# Side-chain changes in a nanobody designed against beta-phosphoglucomutase

The site on this Chitinophagaceae beta-phosphoglucomutase posed a problem of mixed chemistry: a binder had to cover nonpolar helical surface while accommodating the charges and polar loops around it. The outcomes and structures below reflect a computer model's reading of each interface, and none came from an experiment.

Target sequence: MTIKKMKPAAVIFDLDGTLIDNNAYHIEAWKVFHDKINRPFSAEEYKTVFNGKINRDIFNYIFQKELPDADIDRYTEEKESLYRQLYAPHIQMIPGLTQLLDALMQAAIPMAIATSGLPANIEFMFDHLPIRKYFEVIVDATQIKKGKPDPEIFLTAAALMHANPAFCIAFEDSVAGVMSAKNAGMKVVALTTTHAQDDFNDPDLVIKDYSNLSIERLLEMINK

Starting nanobody: QVKLEESGGGLVQAGRSLRLSCAASEHLSTFGLMGWFRQAPGKERESVAVILSDDDRISYADSVKGRFTISRDNAKKTLYLQMNSLKPEDTAVYYCAAVGLGPYARLSWGQGTQVTVSS

Modelled complex:
Amino acid sequence: MTIKKMKPAAVIFDLDGTLIDNNAYHIEAWKVFHDKINRPFSAEEYKTVFNGKINRDIFNYIFQKELPDADIDRYTEEKESLYRQLYAPHIQMIPGLTQLLDALMQAAIPMAIATSGLPANIEFMFDHLPIRKYFEVIVDATQIKKGKPDPEIFLTAAALMHANPAFCIAFEDSVAGVMSAKNAGMKVVALTTTHAQDDFNDPDLVIKDYSNLSIERLLEMINK
Amino acid sequence: QVKLEESGGGLVQAGRSLRLSCAASEHLSTFGLMGWFRQAPGKERESVAVILSDDDRISYADSVKGRFTISRDNAKKTLYLQMNSLKPEDTAVYYCAAVGLGPYARLSWGQGTQVTVSS
Repeated sequence: MTIKKMKPAAVIFDLDGTLIDNNAYHIEAWKVFHDKINRPFSAEEYKTVFNGKINRDIFNYIFQKELPDADIDRYTEEKESLYRQLYAPHIQMIPGLTQLLDALMQAAIPMAIATSGLPANIEFMFDHLPIRKYFEVIVDATQIKKGKPDPEIFLTAAALMHANPAFCIAFEDSVAGVMSAKNAGMKVVALTTTHAQDDFNDPDLVIKDYSNLSIERLLEMINK
Repeated sequence: QVKLEESGGGLVQAGRSLRLSCAASEHLSTFGLMGWFRQAPGKERESVAVILSDDDRISYADSVKGRFTISRDNAKKTLYLQMNSLKPEDTAVYYCAAVGLGPYARLSWGQGTQVTVSS
């Protein structure tokens, strides 16, 4: 047995704002939704209330009550289909992501997705970007009862990866998501695709994109 | 489907100890992960201690290291949390959690047990 540097047991990525820089298109879809119901909406409300949350939580907040599943499903389809339409001609990976994914795969470090998004949005991304092969586990909003910042989604991903959360690294762009991963007991890298560095509560590392992030840096985070 | 029942909470003076128990309806070998989490008033639920399928892979929150010990008894299907040197900031509802094995693993929570630490 050795006490030398250990690899991460798993690396777990959020999707929106973390693999793809798409939150501006979610904001636009939410603006259209809000216009239809005559409710004001702003990018600031998205960043502080919606970002990183599951749609049930968002619609319950918008309508100030617990909505029936049928209403959640209907509103979700309306908003998310518009998001996919708006984003389709622009979809691309965040800079440097492919190099990091290749390095993690070559090092035999398992990878997962933990997203507040739904299967249709996940399939939309995989239909446009050839990155499905990197992810052993995908946890989406249908597999959890409590959304971020509750730790459930990251704990579920860690368990499916057979990984102790203390040796996992999570990548997130949302305040709720960083809190969720921290509450799960993980090391967290925050991306500034949506929020400024000072908006986050105690991430272990903050990056703009993946261009200058090395696997050695991730090793240092786990072994610190 | 999986049932987790916590016990052992209560009111206790700072500096004293409590032992929490979590009885599972299934043999503990059916879980890939078990742990203790807590939720203080007005805060989010947070990790306290996590154990994977063996005792060598245990982790603790920094705030409880050296004071709390997670353990399990497979014969009794029970997870424990020994809480020593309790502080008022340990006051929370404590939840037992378990995640099953397999591709459709689901996170199960107990109902929670209140721990109140008075100064």

Numbering runs sequentially along each chain, without an antibody scheme. Every residue cited above 140 belongs to the target, and all others to the nanobody.

Initially, nanobody F37 and W109 lay against target L155, V99 against A159, and L33 against P165. R45 formed a salt bridge with D150, while S47 and S59 hydrogen-bonded to N183 and N164, respectively. Each variant was built on, and compared with, the best design so far.

## 1. S59L/L107I

S59L/L107I scored below the starting design. S59 in CDR2 had hydrogen-bonded to target N164, and L107 in CDR3 had touched E152, but the variant could not be placed reliably. Losing the serine hydroxyl may have mattered, although neither change was tested alone.

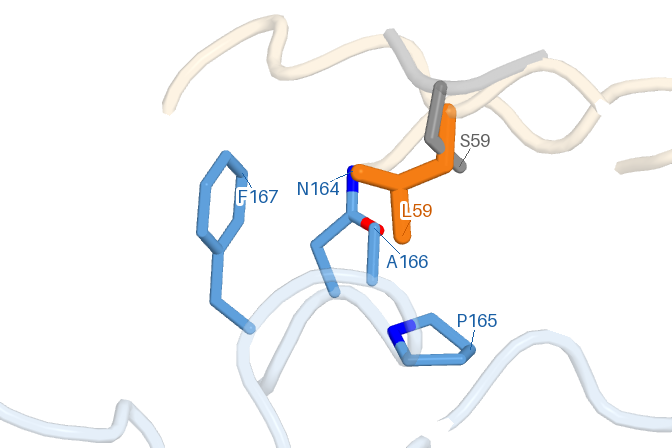
S59L overlaid on the earlier pose near target N164, P165, A166 and F167, with the old side chain gray, the new one orange and target residues blue. Throughout, dashed lines are the polar contacts of just the one model drawn; the text goes by what most predictions agree on, which may be fewer bonds.

## 2. G32Y

G32Y also scored below the start. This CDR1 glycine had made no lasting target contact, and with tyrosine the binding pose became uncertain. The loop may have needed glycine's small size or backbone freedom.

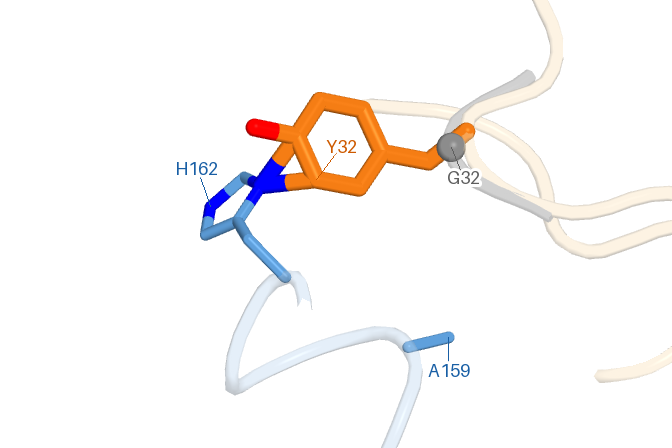
G32Y with target A159 and H162.

## 3. R57E

R57E, in CDR2, scored far above the start and became the best design so far. Arginine had only grazed target H162 and N164, whereas glutamate rested against N164. A shorter side chain able to accept hydrogen bonds plausibly suited that amide better, although no such bond appeared at this stage.

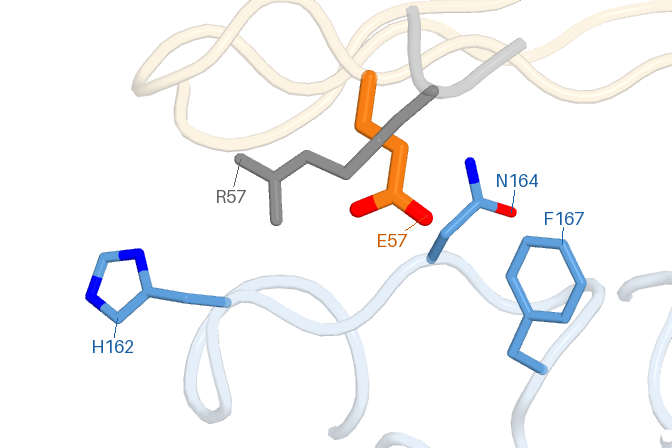
R57E beside target H162, N164 and F167.

## 4. G100S/L107V

The CDR3 pair G100S/L107V scored above the R57E design and was carried forward. Position 100 had no persistent target contact before or after. V107 kept leucine's contact with target E152 but no longer reached L155. These contacts did not explain the gain, and neither change could be credited alone.

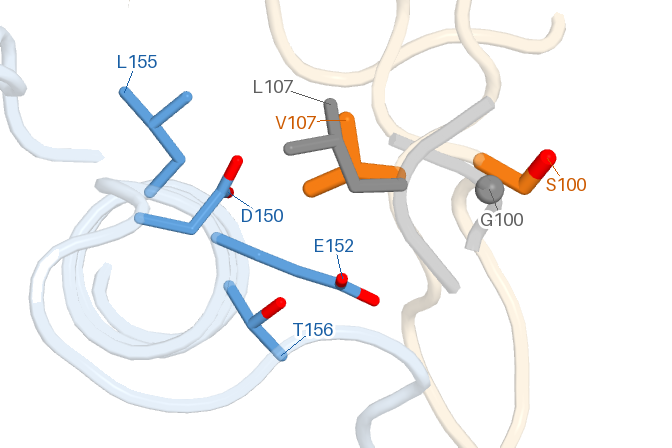
L107V and G100S with target D150, E152, L155 and T156.

## 5. V99F

V99F scored above the best design so far and replaced it. In CDR3, valine had reached only target A159, while phenylalanine spanned L155, T156 and A159. The ring probably covered this largely nonpolar helix face more completely. Nanobody L33 also gained contact with A159, although W109 left P151 and L155.

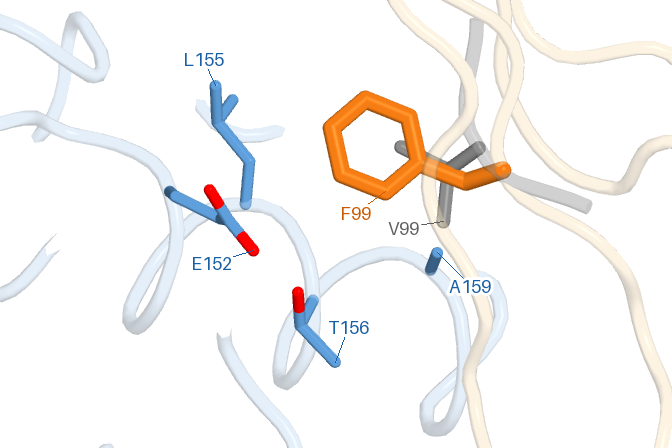
V99F against target E152, L155, T156 and A159.

## 6. L101F

With L101F, the design scored far below its V99F parent. The CDR3 leucine had brushed target H162. Phenylalanine lay against it, and nanobody D54 gained a hydrogen bond to it, but E57 lost a hydrogen bond it had by then formed with N164. The ring may have unsettled the neighboring CDR2 contacts.

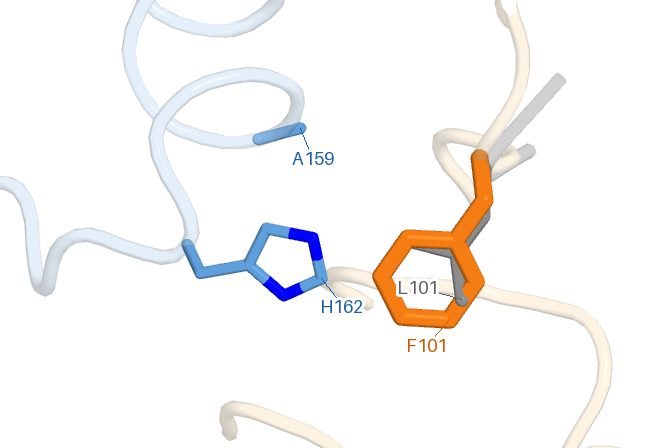
L101F near target A159 and H162.

## 7. G32Y/V107I

G32Y/V107I scored far below the best design so far. Y32 now met target H162 and hydrogen-bonded to the A163 backbone, while position 107 shifted from E152 to L155 and A159. Meanwhile, nanobody L33, S47 and V50 lost contacts with A159, A184 and P165, respectively. The added bulk may have displaced existing packing, but the cost could not be divided between the changes.

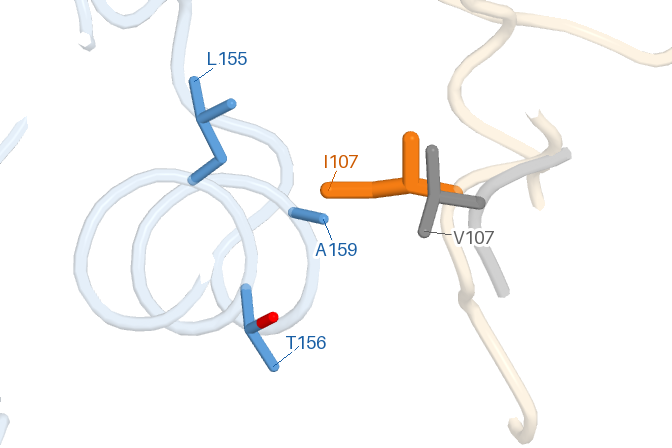
V107I, with the old binder overlaid on the new pose, near target L155, T156 and A159.

## 8. L101K/R106Q

L101K/R106Q, both in CDR3, scored far above the V99F design and became the new reference. K101 only skimmed target A159, L160 and H162, and position 106 lacked a stable contact as either residue. Elsewhere, S47 gained a hydrogen bond to the N183 backbone, the V107 backbone bonded to K145, and A105 met Q143. R45 also moved away from the like-charged K146. The benefit therefore seemed indirect, perhaps a reseating of the loop, and belonged to the pair.

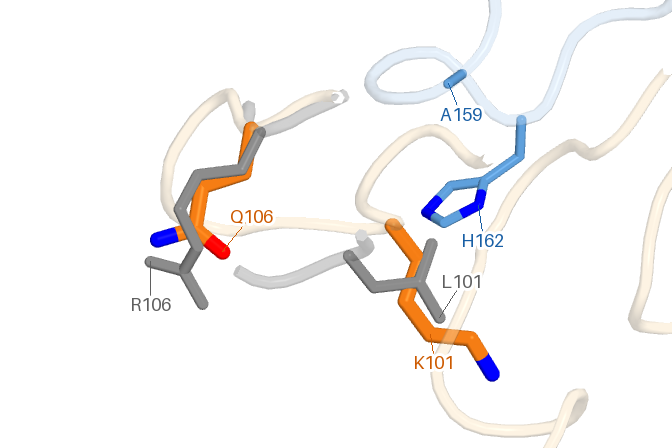
L101K and R106Q with target A159 and H162.

## 9. E57K/A105L

E57K/A105L scored far below the best design so far. E57 had hydrogen-bonded to target N164, and A105 in CDR3 had sat against Q143; the variant had no dependable pose. Lysine cannot replace glutamate as a hydrogen-bond acceptor and restored the positive charge removed earlier, but crowding by leucine could also have contributed.

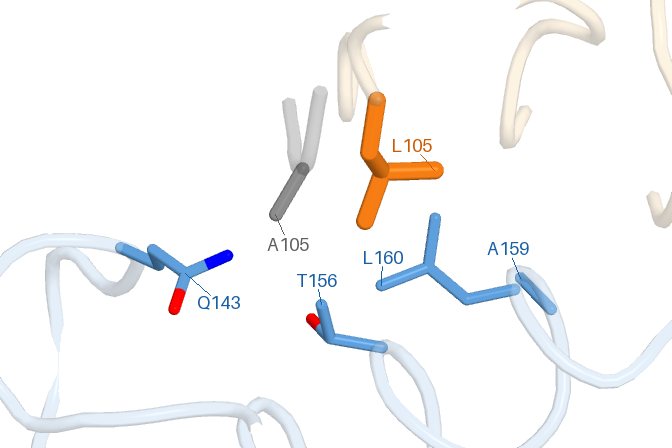
A105L among target Q143, T156, A159 and L160.

## 10. K101G

K101G scored about level with the best design so far and was not retained. Lysine's slight contacts gave way to a backbone hydrogen bond with target H162, and R45 again approached K146. The lysine side chain thus appeared dispensable, suggesting that the earlier gain came from removing leucine, from R106Q, or from both.

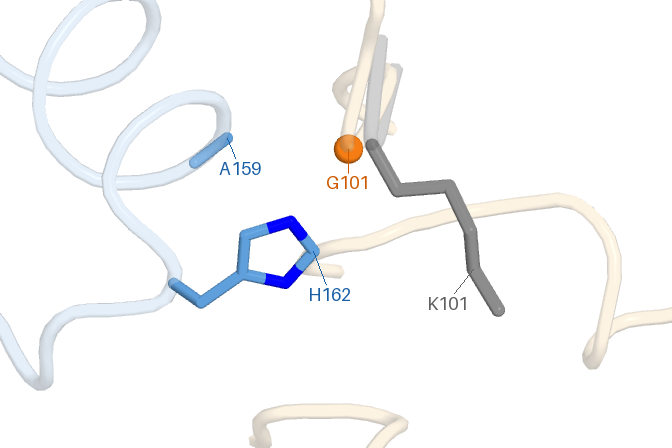
K101G near target A159 and H162.

## 11. F99V

The reversion F99V scored far below the best design so far. Valine kept target A159 but gave up L155 and T156. Hydrogen bonds from S47 to N183 and from E57 to N164 were also lost, as was the V50 contact with P165. The ring apparently helped position the wider interface.

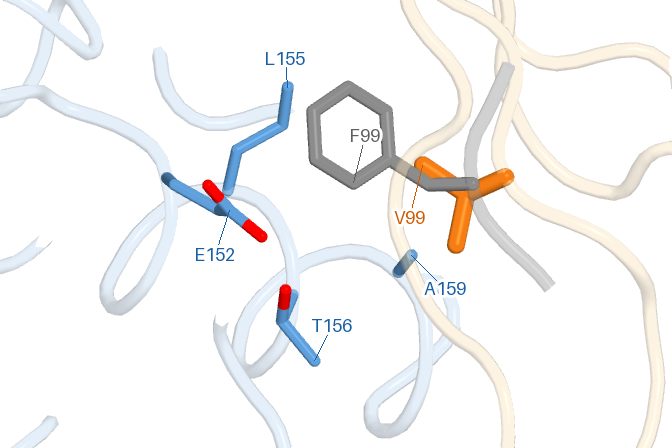
F99V against target E152, L155, T156 and A159.

## 12. L52M

L52M, in CDR2, left the standing essentially unchanged, and leucine was kept. Methionine preserved the contacts with target A163 and N164 and added H162. Either nonpolar side chain seemed adequate here, and the extra reach brought no evident benefit.

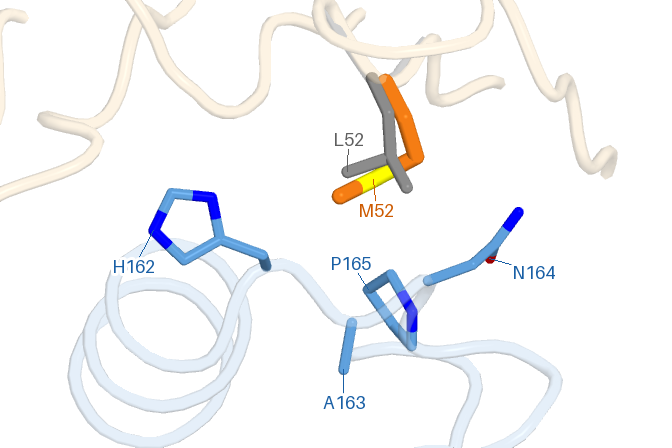
L52M beside target H162, A163, N164 and P165.

## 13. G102V

G102V scored on a par with the best design so far and was not adopted. Both residues at this CDR3 position lay at the fringe of target L160. Nanobody P103 gained contact with L160, and Y104 replaced A105 against Q143, suggesting that the loop could rearrange at little cost.

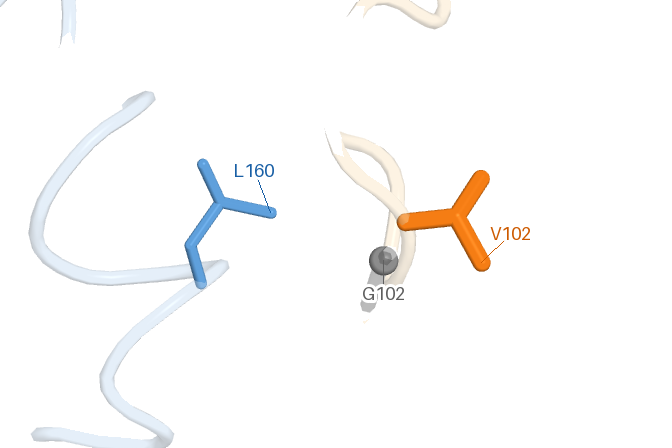
G102V near target L160.

## 14. I58L/G102D

I58L/G102D scored below the best design so far. Position 58 in CDR2 remained marginal to target N164, as did position 102 to L160. P103 gained a backbone hydrogen bond to Q143, while A105 lost its contact there. A carboxylate near nonpolar L160 may have been unfavorable, but the contacts offered no clear cause.

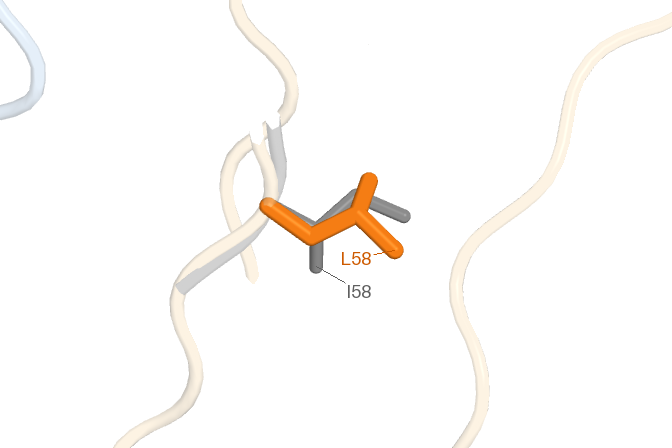
I58L, with no target residue close enough to be drawn.

## 15. I58T/F99V

I58T/F99V fell far below the best design so far. Threonine, like isoleucine, hardly reached target N164. V99 again touched only A159, and the S47 hydrogen bond and V50 contact were lost as before. F99V alone had scored similarly, so I58T was not needed to explain the drop.

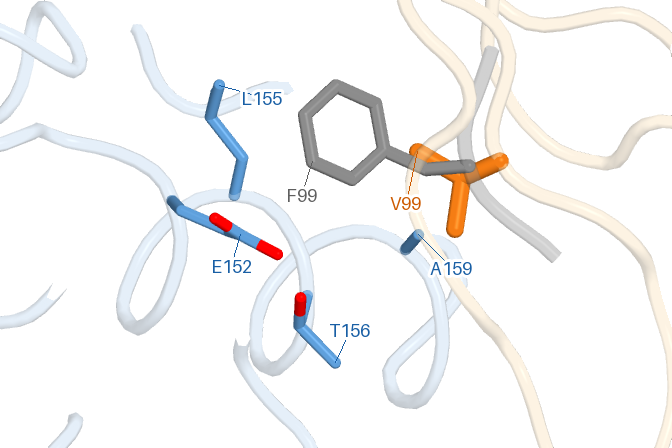
F99V in this variant, with target E152, L155, T156 and A159.

## 16. F99L/S100E

F99L/S100E scored far below the best design so far. Leucine retained target T156 and A159 but missed L155, and E100 lost serine's faint contacts with A159 and L160. Nanobody L33 and V50 also lost packing. Leucine was probably too small a substitute for the ring, although the glutamate may have shared the cost.

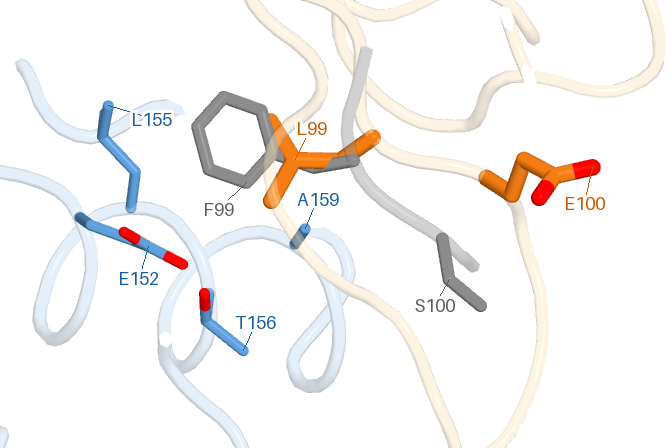
F99L and S100E with target E152, L155, T156 and A159.

## 17. F99T

F99T likewise scored far below the best design so far. Threonine, similar to valine in shape, reached only target A159. The contacts of L33 with A159 and V50 with P165 disappeared, along with an S47 hydrogen bond to N183. A small polar residue seemed no better able to cover the helix than a small nonpolar one.

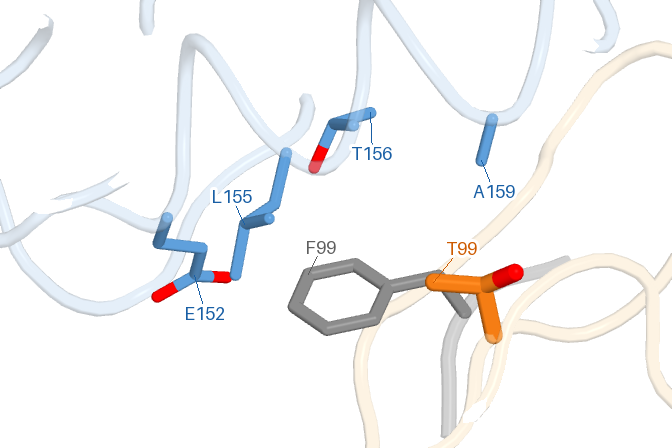
F99T against target E152, L155, T156 and A159.

## Final design and preferences of the site

Variant 8 was the best overall. It carried R57E/V99F/G100S/L101K/R106Q/L107V, scored far above the start, and had a confidently predicted interface.

Final nanobody: QVKLEESGGGLVQAGRSLRLSCAASEHLSTFGLMGWFRQAPGKERESVAVILSDDDEISYADSVKGRFTISRDNAKKTLYLQMNSLKPEDTAVYYCAAFSKGPYAQVSWGQGTQVTVSS

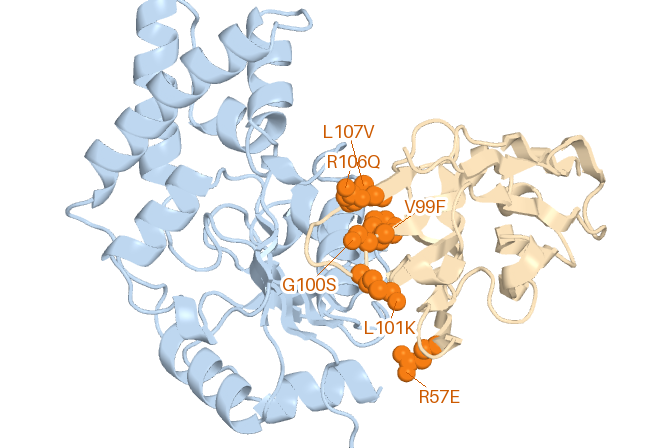
The final complex, with the target pale blue, the nanobody pale orange and side chains that differ from the start as orange spheres.

The predictions favored a nonpolar center, with phenylalanine at nanobody position 99 covering target L155, T156 and A159. F37, L33 and V50 extended this packing, and position 52 accepted leucine or methionine. Around it, the favored design placed hydrogen-bonding partners: E57 and S59 for N164, S47 for N183, W109 for E152 and the V107 backbone for K145, together with R45 for the charge of D150. Of these, only position 57 was varied alone, and glutamate was strongly preferred to arginine.

The predictions disfavored smaller residues at 99, positive charge at 57, tyrosine at 32 and phenylalanine at 101, where lysine or glycine served about equally well. Added contacts near target H162 brought no predicted gain, and were best avoided when they came at the expense of the central packing or the hydrogen bonds to N164.